# An antibody Fv against a Kazal-like domain

The target was a Kazal-like domain-containing protein from Protacanthopterygii: MFVCILNVVSLYQRQCFPMCYNYQLPGCPFNFEPVCGSNGVTYANECVLCDTIRETRRKILIVKCGPC

The starting antibody Fv was: VH: QVQLQQSGAELVRPGASVTLSCKASGYNTSYLDIHWVKQTPVHGLEWIGTIRLGKGTTAYNQKFKGKAILTAGKSSSTAYMELRSLTSEDSAVYYCTGEYGGAIYWGQGTLVTVSA VL: DVVMTQTPLSLPVSLGDQASISCRSSQSLVNSNGNNLLHWYLQKPGQSPNLLIYKASNRASGVPDRFSGSGSGTDFTLKISRVEAEDLGVYFCSQGLQRPYTFGGGTKLEIK

Computed backbone of the complex, before any changes:
């Protein structure tokens, strides 16, 4: 279950927080389950998105379960 | 875009060890996860384990614990896999593979032949 | 471990034929998001595996629409509507649900 918000600035687009605390060592799963980030970028899975959040220190939400 | 370049073919004797390398380029994050996969005609594709480049943390398929040792080069984008106590069962093509951005990347494979 | 069983092991075809490959898992591949974490790869002769279908039914970028995947839970099928020469090689299914990640034994698509 994702924690999601309704973004009224984006005219009702649902945006969900990635569950980044679930992704522990050693690293990301060998799995292609893509998500679309609120920054318009496709990530191979939620774990890869979470790595990007940690690297950039920017909030990126999930706007679609699948490629952008 | 990411490229994974693997080391060349190895011809080794039983009982020896060999270290294979996988050099990753074309990514700009601090970490990249590299999975190692063994391919033989008999068993097909088998996941060996995963290493996080930049951190060195690992997870292993229980089947390969003690056989394979995954390490990462210090300050480098290279993953290493040591195969110990080689037997004919270790003759295979070994791939490294990873996910970056929205895609999956595979190395070209390294043939290991264990022959007396 | 999740056992992945593919049939057939070898599938001889003529160009233009329809082809169908089955993959069965020893347990459900549905994750908590409702996704079937079953993926298909094609390994062409002399090449590394390349992703063809992800999450049972989604074509990877650049994959022609003559490829289609279906199924859920434990039973999955890959179909090729009109086989072309570039489709020849070995097809593998895989599961991304849990460690150790496992693959089917492969199906060799070859000319009669």
């Amino acid at each position: 279950m994702f924690v999601c918000i309704l973004n009224v600035v984006s005219l009702y687009q649902r945006q969900c927080f990635p569950m980044c605390y679930n992704y522990q060592l050693p690293g990301c799963p060998f799995n292609f389950e893509p998500v679309c980030g609120s920054n318009g970028v496709t990530y191979a899975n939620e774990c890869v998105l979470c790595d990007t959040i940690r690297e950039t220190r920017r909030k990126i939400l999930i706007v679609k379960c699948g490629p952008c | 875009q990411v490229q994974l370049q693997q080391s060349g073919a190895e011809l080794v004797r039983p009982g020896a060890s060999v270290t294979l390398s996988c050099k990753a380029s074309g990514y700009n994050t601090s970490y990249l996860d590299i999975h190692w996969v063994k391919q033989t005609p008999v068993h097909g594709l088998e996941w060996i384990g995963t290493i996080r480049l930049g951190k060195g943390t690992t997870a292993y398929n229980q089947k390969f614990k003690g056989k394979a040792i995954l390490t990462a080069g210090k300050s480098s984008s290279t993953a290493y896999m040591e195969l110990r106590s080689l037997t004919s069962e270790d003759s295979a093509v070994y791939y490294c593979t990873g996910e970056y951005g929205g895609a999956i990347y595979w190395g070209q494979g390294t043939l290991v032949t264990v022959s007396a | 471990d999740v056992v992945m069983t593919q049939t057939p092991l070898s599938l001889p075809v003529s160009l233009g034929d329809q082809a169908s490959i089955s993959c069965r898992s020893s347990q459900s591949l549905v994750n908590s998001n409702g996704n079937n974490l079953l993926h298909w790869y094609l390994q062409k002769p002399g090449q590394s595996p390349n992703l063809l279908i992800y999450k049972a039914s989604n074509r990877a970028s650049g994959v022609p629409d003559r490829f289609s995947g279906s199924g859920s839970g434990t039973d999955f099928t890959l179909k090729i509507s009109r086989v072309e020469a570039e489709d020849l090689g070995v097809y593998f299914c895989s599961q991304g649900l849990q460690r150790p990640y496992t693959f089917g034994g492969g199906t060799k698509l070859e000319i009669k």

H: and L: mark heavy- and light-chain residues, numbered sequentially along each chain rather than by an antibody scheme. Target residues have no prefix.

The site centred on a target loop running from P26 to P34, where F30 and F32 lay against both antibody chains. The light chain met E33, while the heavy chain reached T42, A44 and a helical stretch bearing D51, R54 and E55.

Every structure and binding outcome here was computed, not measured. Each variant was compared with the parent sequence, meaning the best design up to that point.

## The patch around F30 and F32

The variant H:E99M/L:R99E was predicted to bind much better. H:E99, in CDR-H3, had lain against F30 and A44 and hydrogen-bonded to the N31 backbone. Methionine gave up that bond but packed against F30, N31, F32 and A44, plausibly suiting these nonpolar surroundings better than a carboxylate. L:R99 had only grazed P26 and G27, and the glutamate made no lasting contact. Neither replacement was tested alone, and both entered the parent sequence.

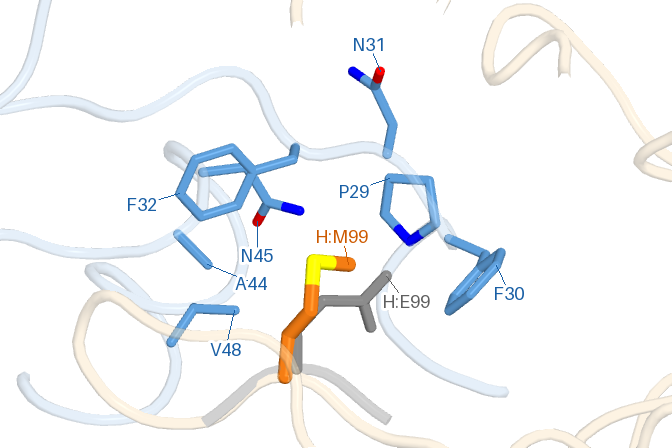
H:E99M beside F30, N31, F32 and A44, with the old side chain gray, the new one orange and target residues blue. Only one of the repeated predictions is pictured each time, with dashes for its possible hydrogen bonds; only those that persist from model to model count as bonds in the text.

L:Y54R/L:Y101K was predicted to be strongly deleterious. Framework residue L:Y54 had covered F32, P34 and P67, while L:Y101 in CDR-L3 had contacted P29 and F30. The variant could not be docked reliably, but flexible cations are probably poor substitutes for aromatic rings against phenylalanine and proline.

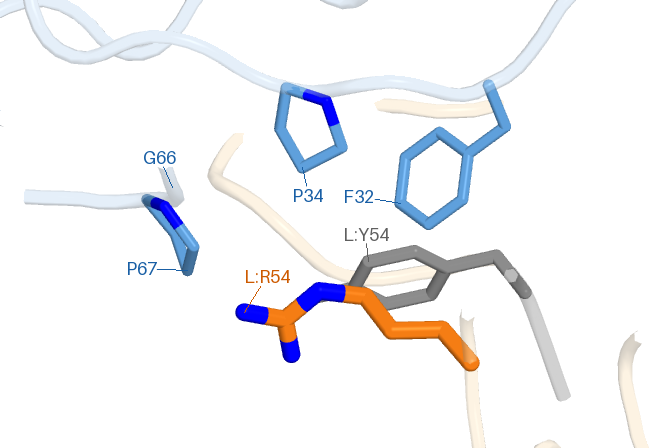
L:Y54R with F32, P34 and P67.

H:S30K/L:Y54F was predicted to be neutral. Phenylalanine preserved the packing against F32, P34 and P67, suggesting that the tyrosine hydroxyl was dispensable. In CDR-H1, lysine lost the hydrogen bond from H:S30 to E55 and found no steady partner. The parent sequence was kept.

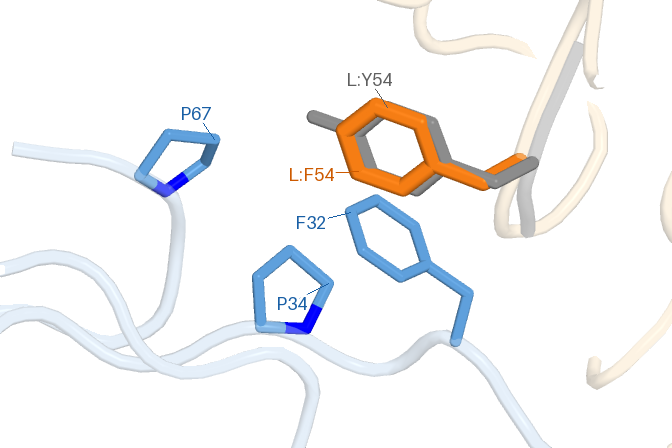
L:Y54F with F32, P34 and P67.

## The heavy-chain loops and the area around N31

For H:D33A/H:G101P, the prediction was worse binding. Alanine in CDR-H1 could not reproduce the aspartate's hydrogen bond to the C28 backbone and hardly reached that residue. Proline in CDR-H3 kept the backbone bond to A44 and added packing against V41 and Y43, but H:M99 lost F32. Either replacement could have been responsible.

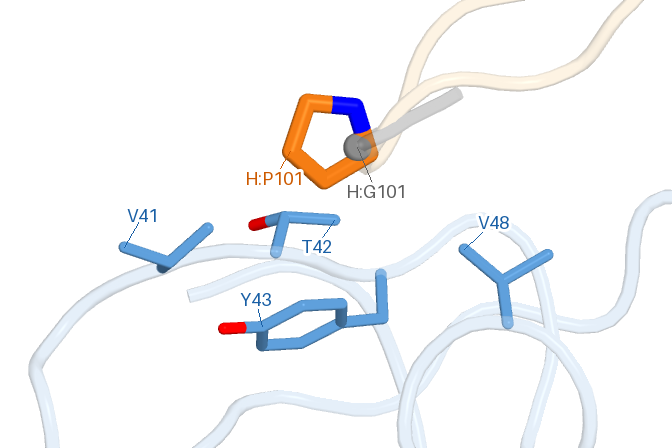
H:G101P with V41, T42 and Y43.

L:Y54M/L:G96S was predicted to bind much worse. Methionine retained F32 and P34 but not P67. L:G96 had only brushed F30 and N31, whereas serine packed against N31, and the hydrogen bond from L:H39 to N31 disappeared. Loss of the flat ring, crowding at N31, or both may have been costly.

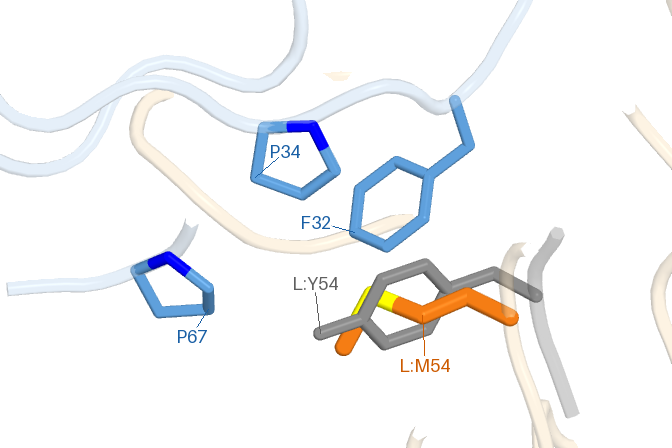
L:Y54M with F32, P34 and P67.

The combination H:H35M/H:R52L/H:G102M was predicted to be very harmful. H:H35 had lain against F30, H:R52 in CDR-H2 had formed a salt bridge with D51, and H:G102 had sat close to F32 and T42. No trustworthy pose emerged, so removal of the charge pair and added bulk in CDR-H3 were only possible explanations.

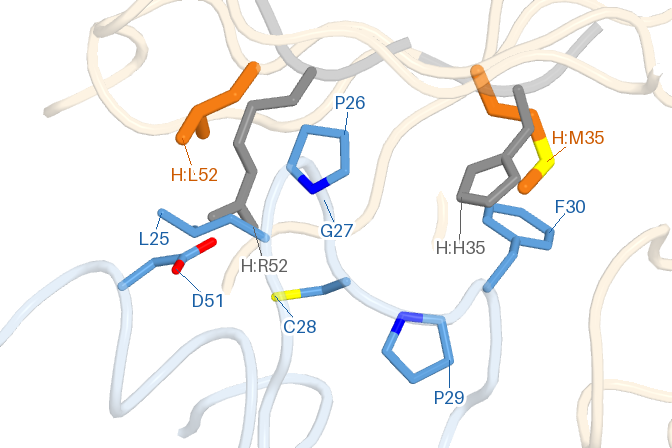
H:R52L and H:H35M with G27, F30 and D51.

H:Y31N/H:K55T was predicted to be harmless, though no improvement. Asparagine exchanged the tyrosine's packing on E55 for glancing contact with D51 and E55, and threonine lost the lysine's faint contact with L25. The hydrogen bond from H:T57 to the P26 backbone also vanished, suggesting some tolerance along this edge. Neither replacement was carried forward.

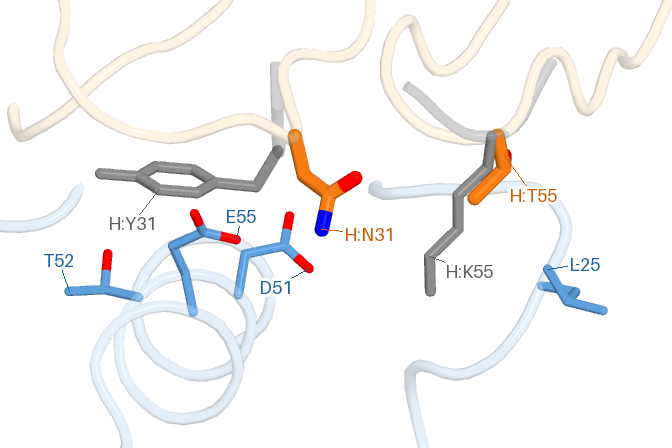
H:Y31N and H:K55T with L25, D51 and E55.

Much worse binding was predicted for H:D33L/L:G96M. The pose shifted, and leucine, lacking the aspartate's contacts with G27 and C28, only grazed V48. Methionine packed against N31, where glycine had left room. Larger nonpolar side chains at these positions may have pushed the target loop out of place.

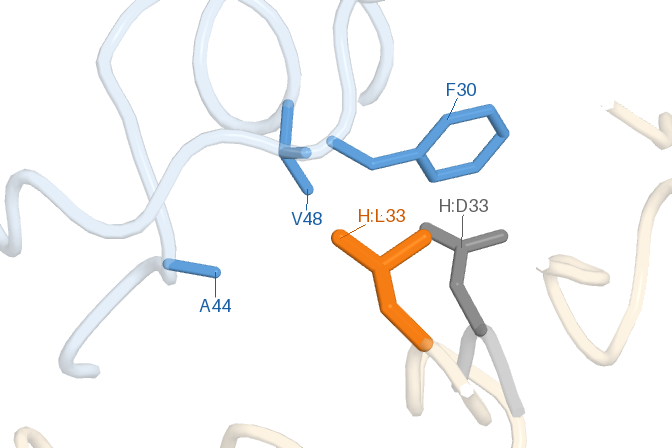
H:D33L with F30, A44 and V48, the old binder laid onto the new pose.

## The light-chain surface near E33 and P34

H:S30N/H:T57D/L:L37F was predicted to be strongly deleterious. H:N30 still contacted E55, while H:D57 stayed against P26 without the threonine's hydrogen bond. In CDR-L1, phenylalanine touched N31 and E33 as leucine had, but L:N31 and L:N33 lost their hydrogen bonds to E33. The larger ring may have disturbed this loop, although its effect was not isolated.

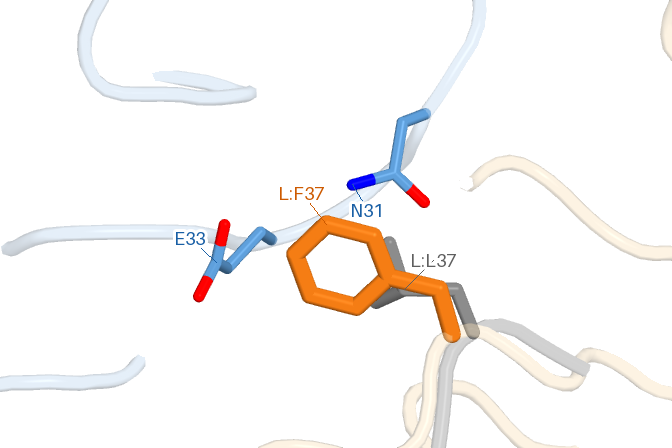
L:L37F with N31 and E33.

The variant H:K55G/H:A103F/L:Y54V was predicted to bind far worse. H:G55 lost a marginal contact with L25, and H:F103 engaged F32 no more than alanine had. Valine at L:54 kept F32 but lost P34 and P67. This was the clearest change in contacts, and suggested that a short branched side chain could not span the patch.

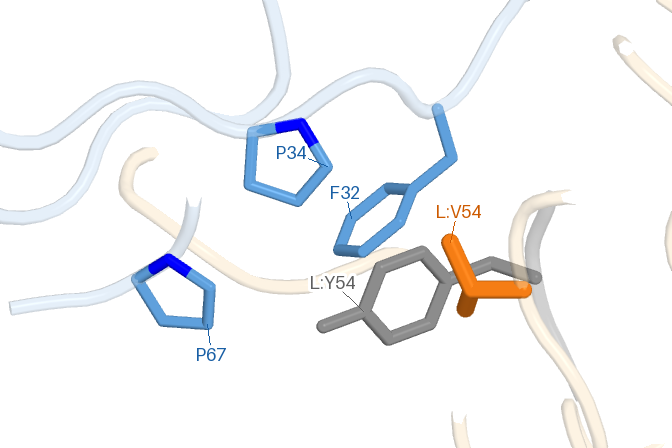
L:Y54V with F32, P34 and P67.

H:D33S/L:N33K/L:N35K was predicted to bind better. Serine kept the hydrogen bond to the C28 backbone while removing a negative charge near D51, which probably relieved repulsion. H:H35 and H:R52 gained hydrogen bonds to the backbones of C28 and L25, respectively. Both lysines gave up the asparagines' hydrogen bonds to E33, with L:K33 packing against F2 and L:K35 only skimming E33. Positive charge near that glutamate might have helped, but no salt bridge appeared. The credit could not be divided, and this variant became the parent sequence.

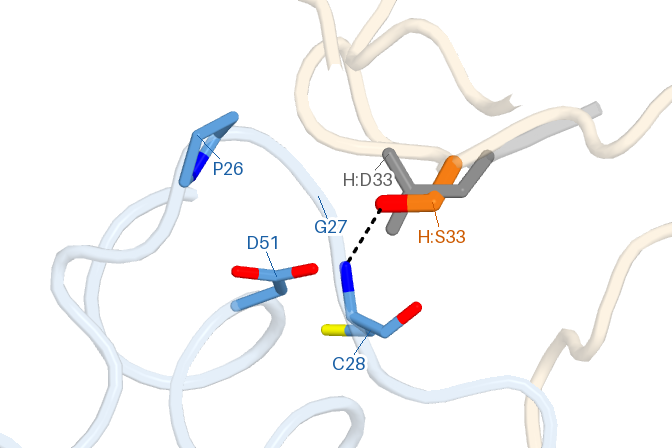
H:D33S with G27, C28 and D51.

On this background, L:Y54M/L:G96H was predicted to be very harmful. It removed the ring lying on F32 and P34 and put a bulky side chain in place of the glycine beside F30 and N31. The complex could not be modelled with confidence. Every replacement of L:G96 accompanied a large predicted loss, consistent with limited space, though none was made alone.

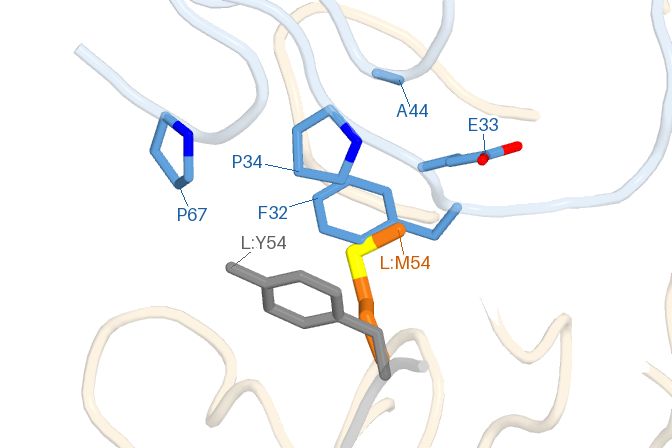
L:Y54M with F32 and P34, the variant laid onto the earlier design's pose.

## The central phenylalanines and the helical flank

H:T97W/H:I104W was predicted to bind much worse. The tryptophans, at either end of CDR-H3, contacted F30 and F32 respectively, as threonine and isoleucine had. However, H:M99 lost F32 and H:W106 lost F30. The large rings apparently displaced existing packing instead of extending it.

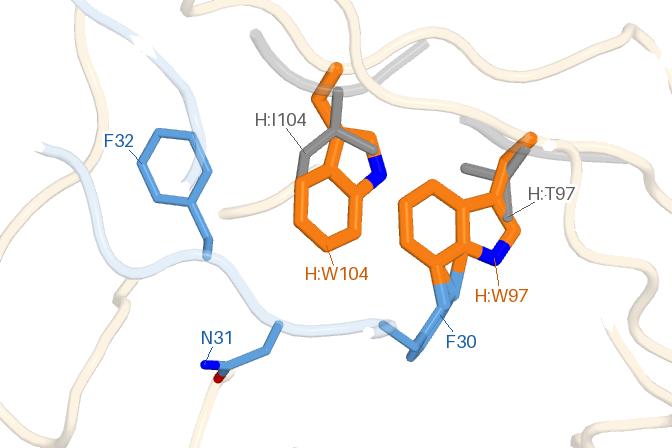
H:I104W and H:T97W with F30 and F32.

The pair H:Y31E/H:T57I was predicted to be deleterious. In this parent sequence, H:Y31 had packed against D51, R54 and E55. Glutamate formed a salt bridge with R54 but also sat near D51, where repulsion may have offset the gain. Isoleucine stayed against P26 but lacked the hydroxyl to bond with its backbone.

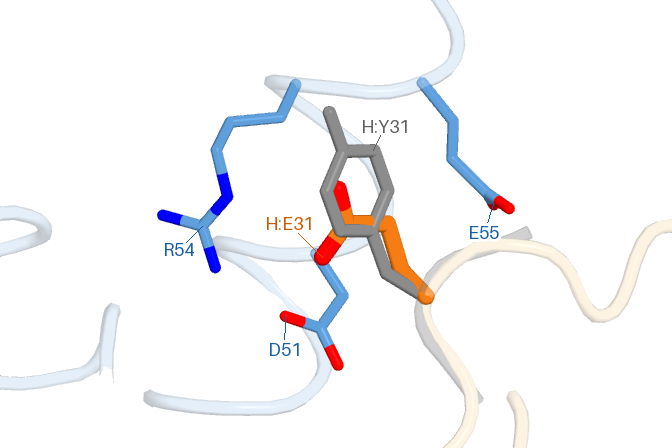
H:Y31E with D51, R54 and E55.

H:T29S/H:M99P/L:K33N was predicted to bind worse. Proline touched V48 in place of the methionine's broad contact with F30, N31, F32 and A44, a plausible source of the loss. Serine also gave up the threonine's packing on E55, and the restored L:N33 lost F2 while scarcely reaching E33.

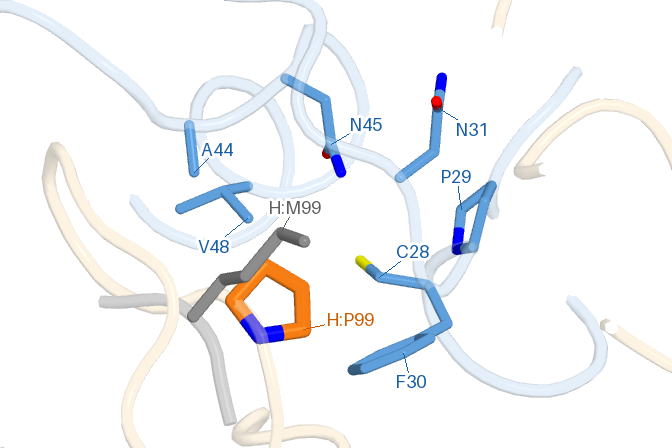
H:M99P with F30, N31, A44 and V48.

A large loss of binding was predicted for H:N28Y/L:Y54D. H:N28 had only a slight contact with E55, whereas L:Y54 had covered F32 and P34. No dependable pose was available to explain the result, but a short carboxylate seemed badly matched to that nonpolar patch.

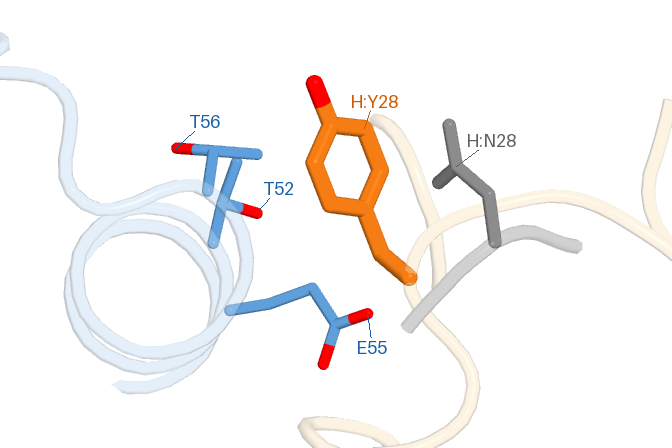
H:N28Y with T52, E55 and T56, the variant laid onto the earlier design's pose.

## The G27–C28 backbone and D51

H:S30G/H:S33F/H:G102V was predicted to be strongly deleterious. H:G30 lost a weak contact with E55. Phenylalanine packed against G27, C28, V48 and D51, but neither it nor H:H35 hydrogen-bonded to C28. Valine packed against T42 and P67 without the glycine's backbone bond to T42. The added packing apparently could not make up for the lost polar contacts.

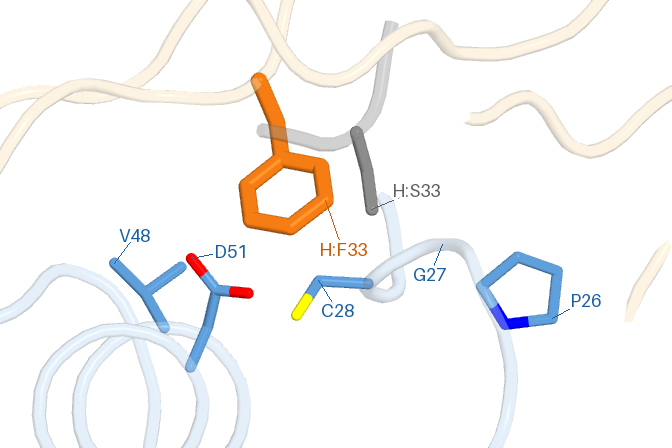
H:S33F with G27, C28, V48 and D51.

H:R52L/L:L37G was predicted to bind much worse. Leucine at H:52 rested against P26 and G27 but lost the arginine's salt bridge with D51 and hydrogen bond to the L25 backbone. Glycine at L:37 gave up the packing against N31 and E33, barely reaching N31. Both losses were plausible causes, and escaping the arginine's like-charge approach to R54 evidently did not compensate.

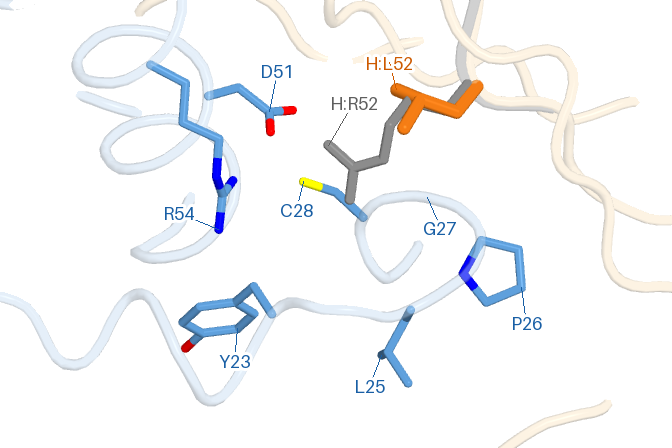
H:R52L with L25, P26, G27, D51 and R54.

## What this target wants from a binder

The best design overall carried H:D33S/H:E99M/L:N33K/L:N35K/L:R99E. It was predicted to bind much better than the starting Fv, with a confidently modelled interface.

Its sequence was: VH: QVQLQQSGAELVRPGASVTLSCKASGYNTSYLSIHWVKQTPVHGLEWIGTIRLGKGTTAYNQKFKGKAILTAGKSSSTAYMELRSLTSEDSAVYYCTGMYGGAIYWGQGTLVTVSA VL: DVVMTQTPLSLPVSLGDQASISCRSSQSLVNSKGKNLLHWYLQKPGQSPNLLIYKASNRASGVPDRFSGSGSGTDFTLKISRVEAEDLGVYFCSQGLQEPYTFGGGTKLEIK

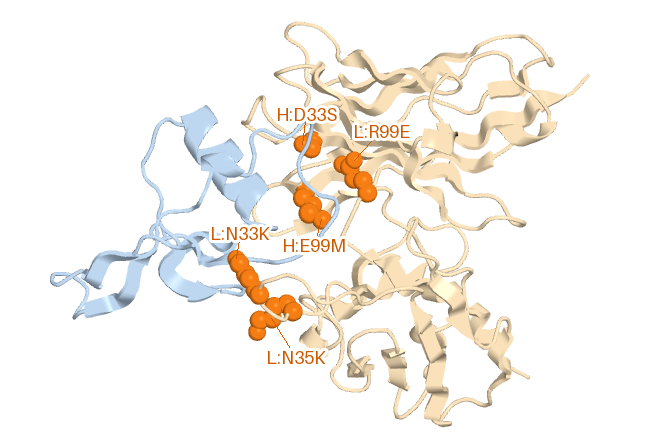
The whole final complex, with the target pale blue, the binder pale orange and side chains that differ from the start as orange spheres.

Most replacements were tested in groups, so the preferences at single positions remain inferences. Around F30 and F32, the predictions favored closely fitted nonpolar packing: methionine at H:99, an aromatic ring at L:54 (tyrosine, with phenylalanine tolerated), and the original H:T97, H:I104 and L:Y101. Beside N31 and E33, they favored keeping leucine at L:37. Lysines at L:33 and L:35 belonged to the best design, but their separate value was unresolved.

Along the exposed backbone from L25 to C28, the predictions favored hydrogen-bonding partners: a small, uncharged serine at H:33, histidine at H:35, threonine at H:57, and arginine at H:52, which also paired with D51. They favored retaining glycine at L:96, H:101 and H:102, where the binder approached the target closely. The edge positions H:30, H:31 and H:55 tolerated some replacements.

The changes to avoid, on these predictions, were loss of the ring at L:54, loss of the arginine at H:52, negative charge beside D51, and extra bulk at H:33 or around the central phenylalanines.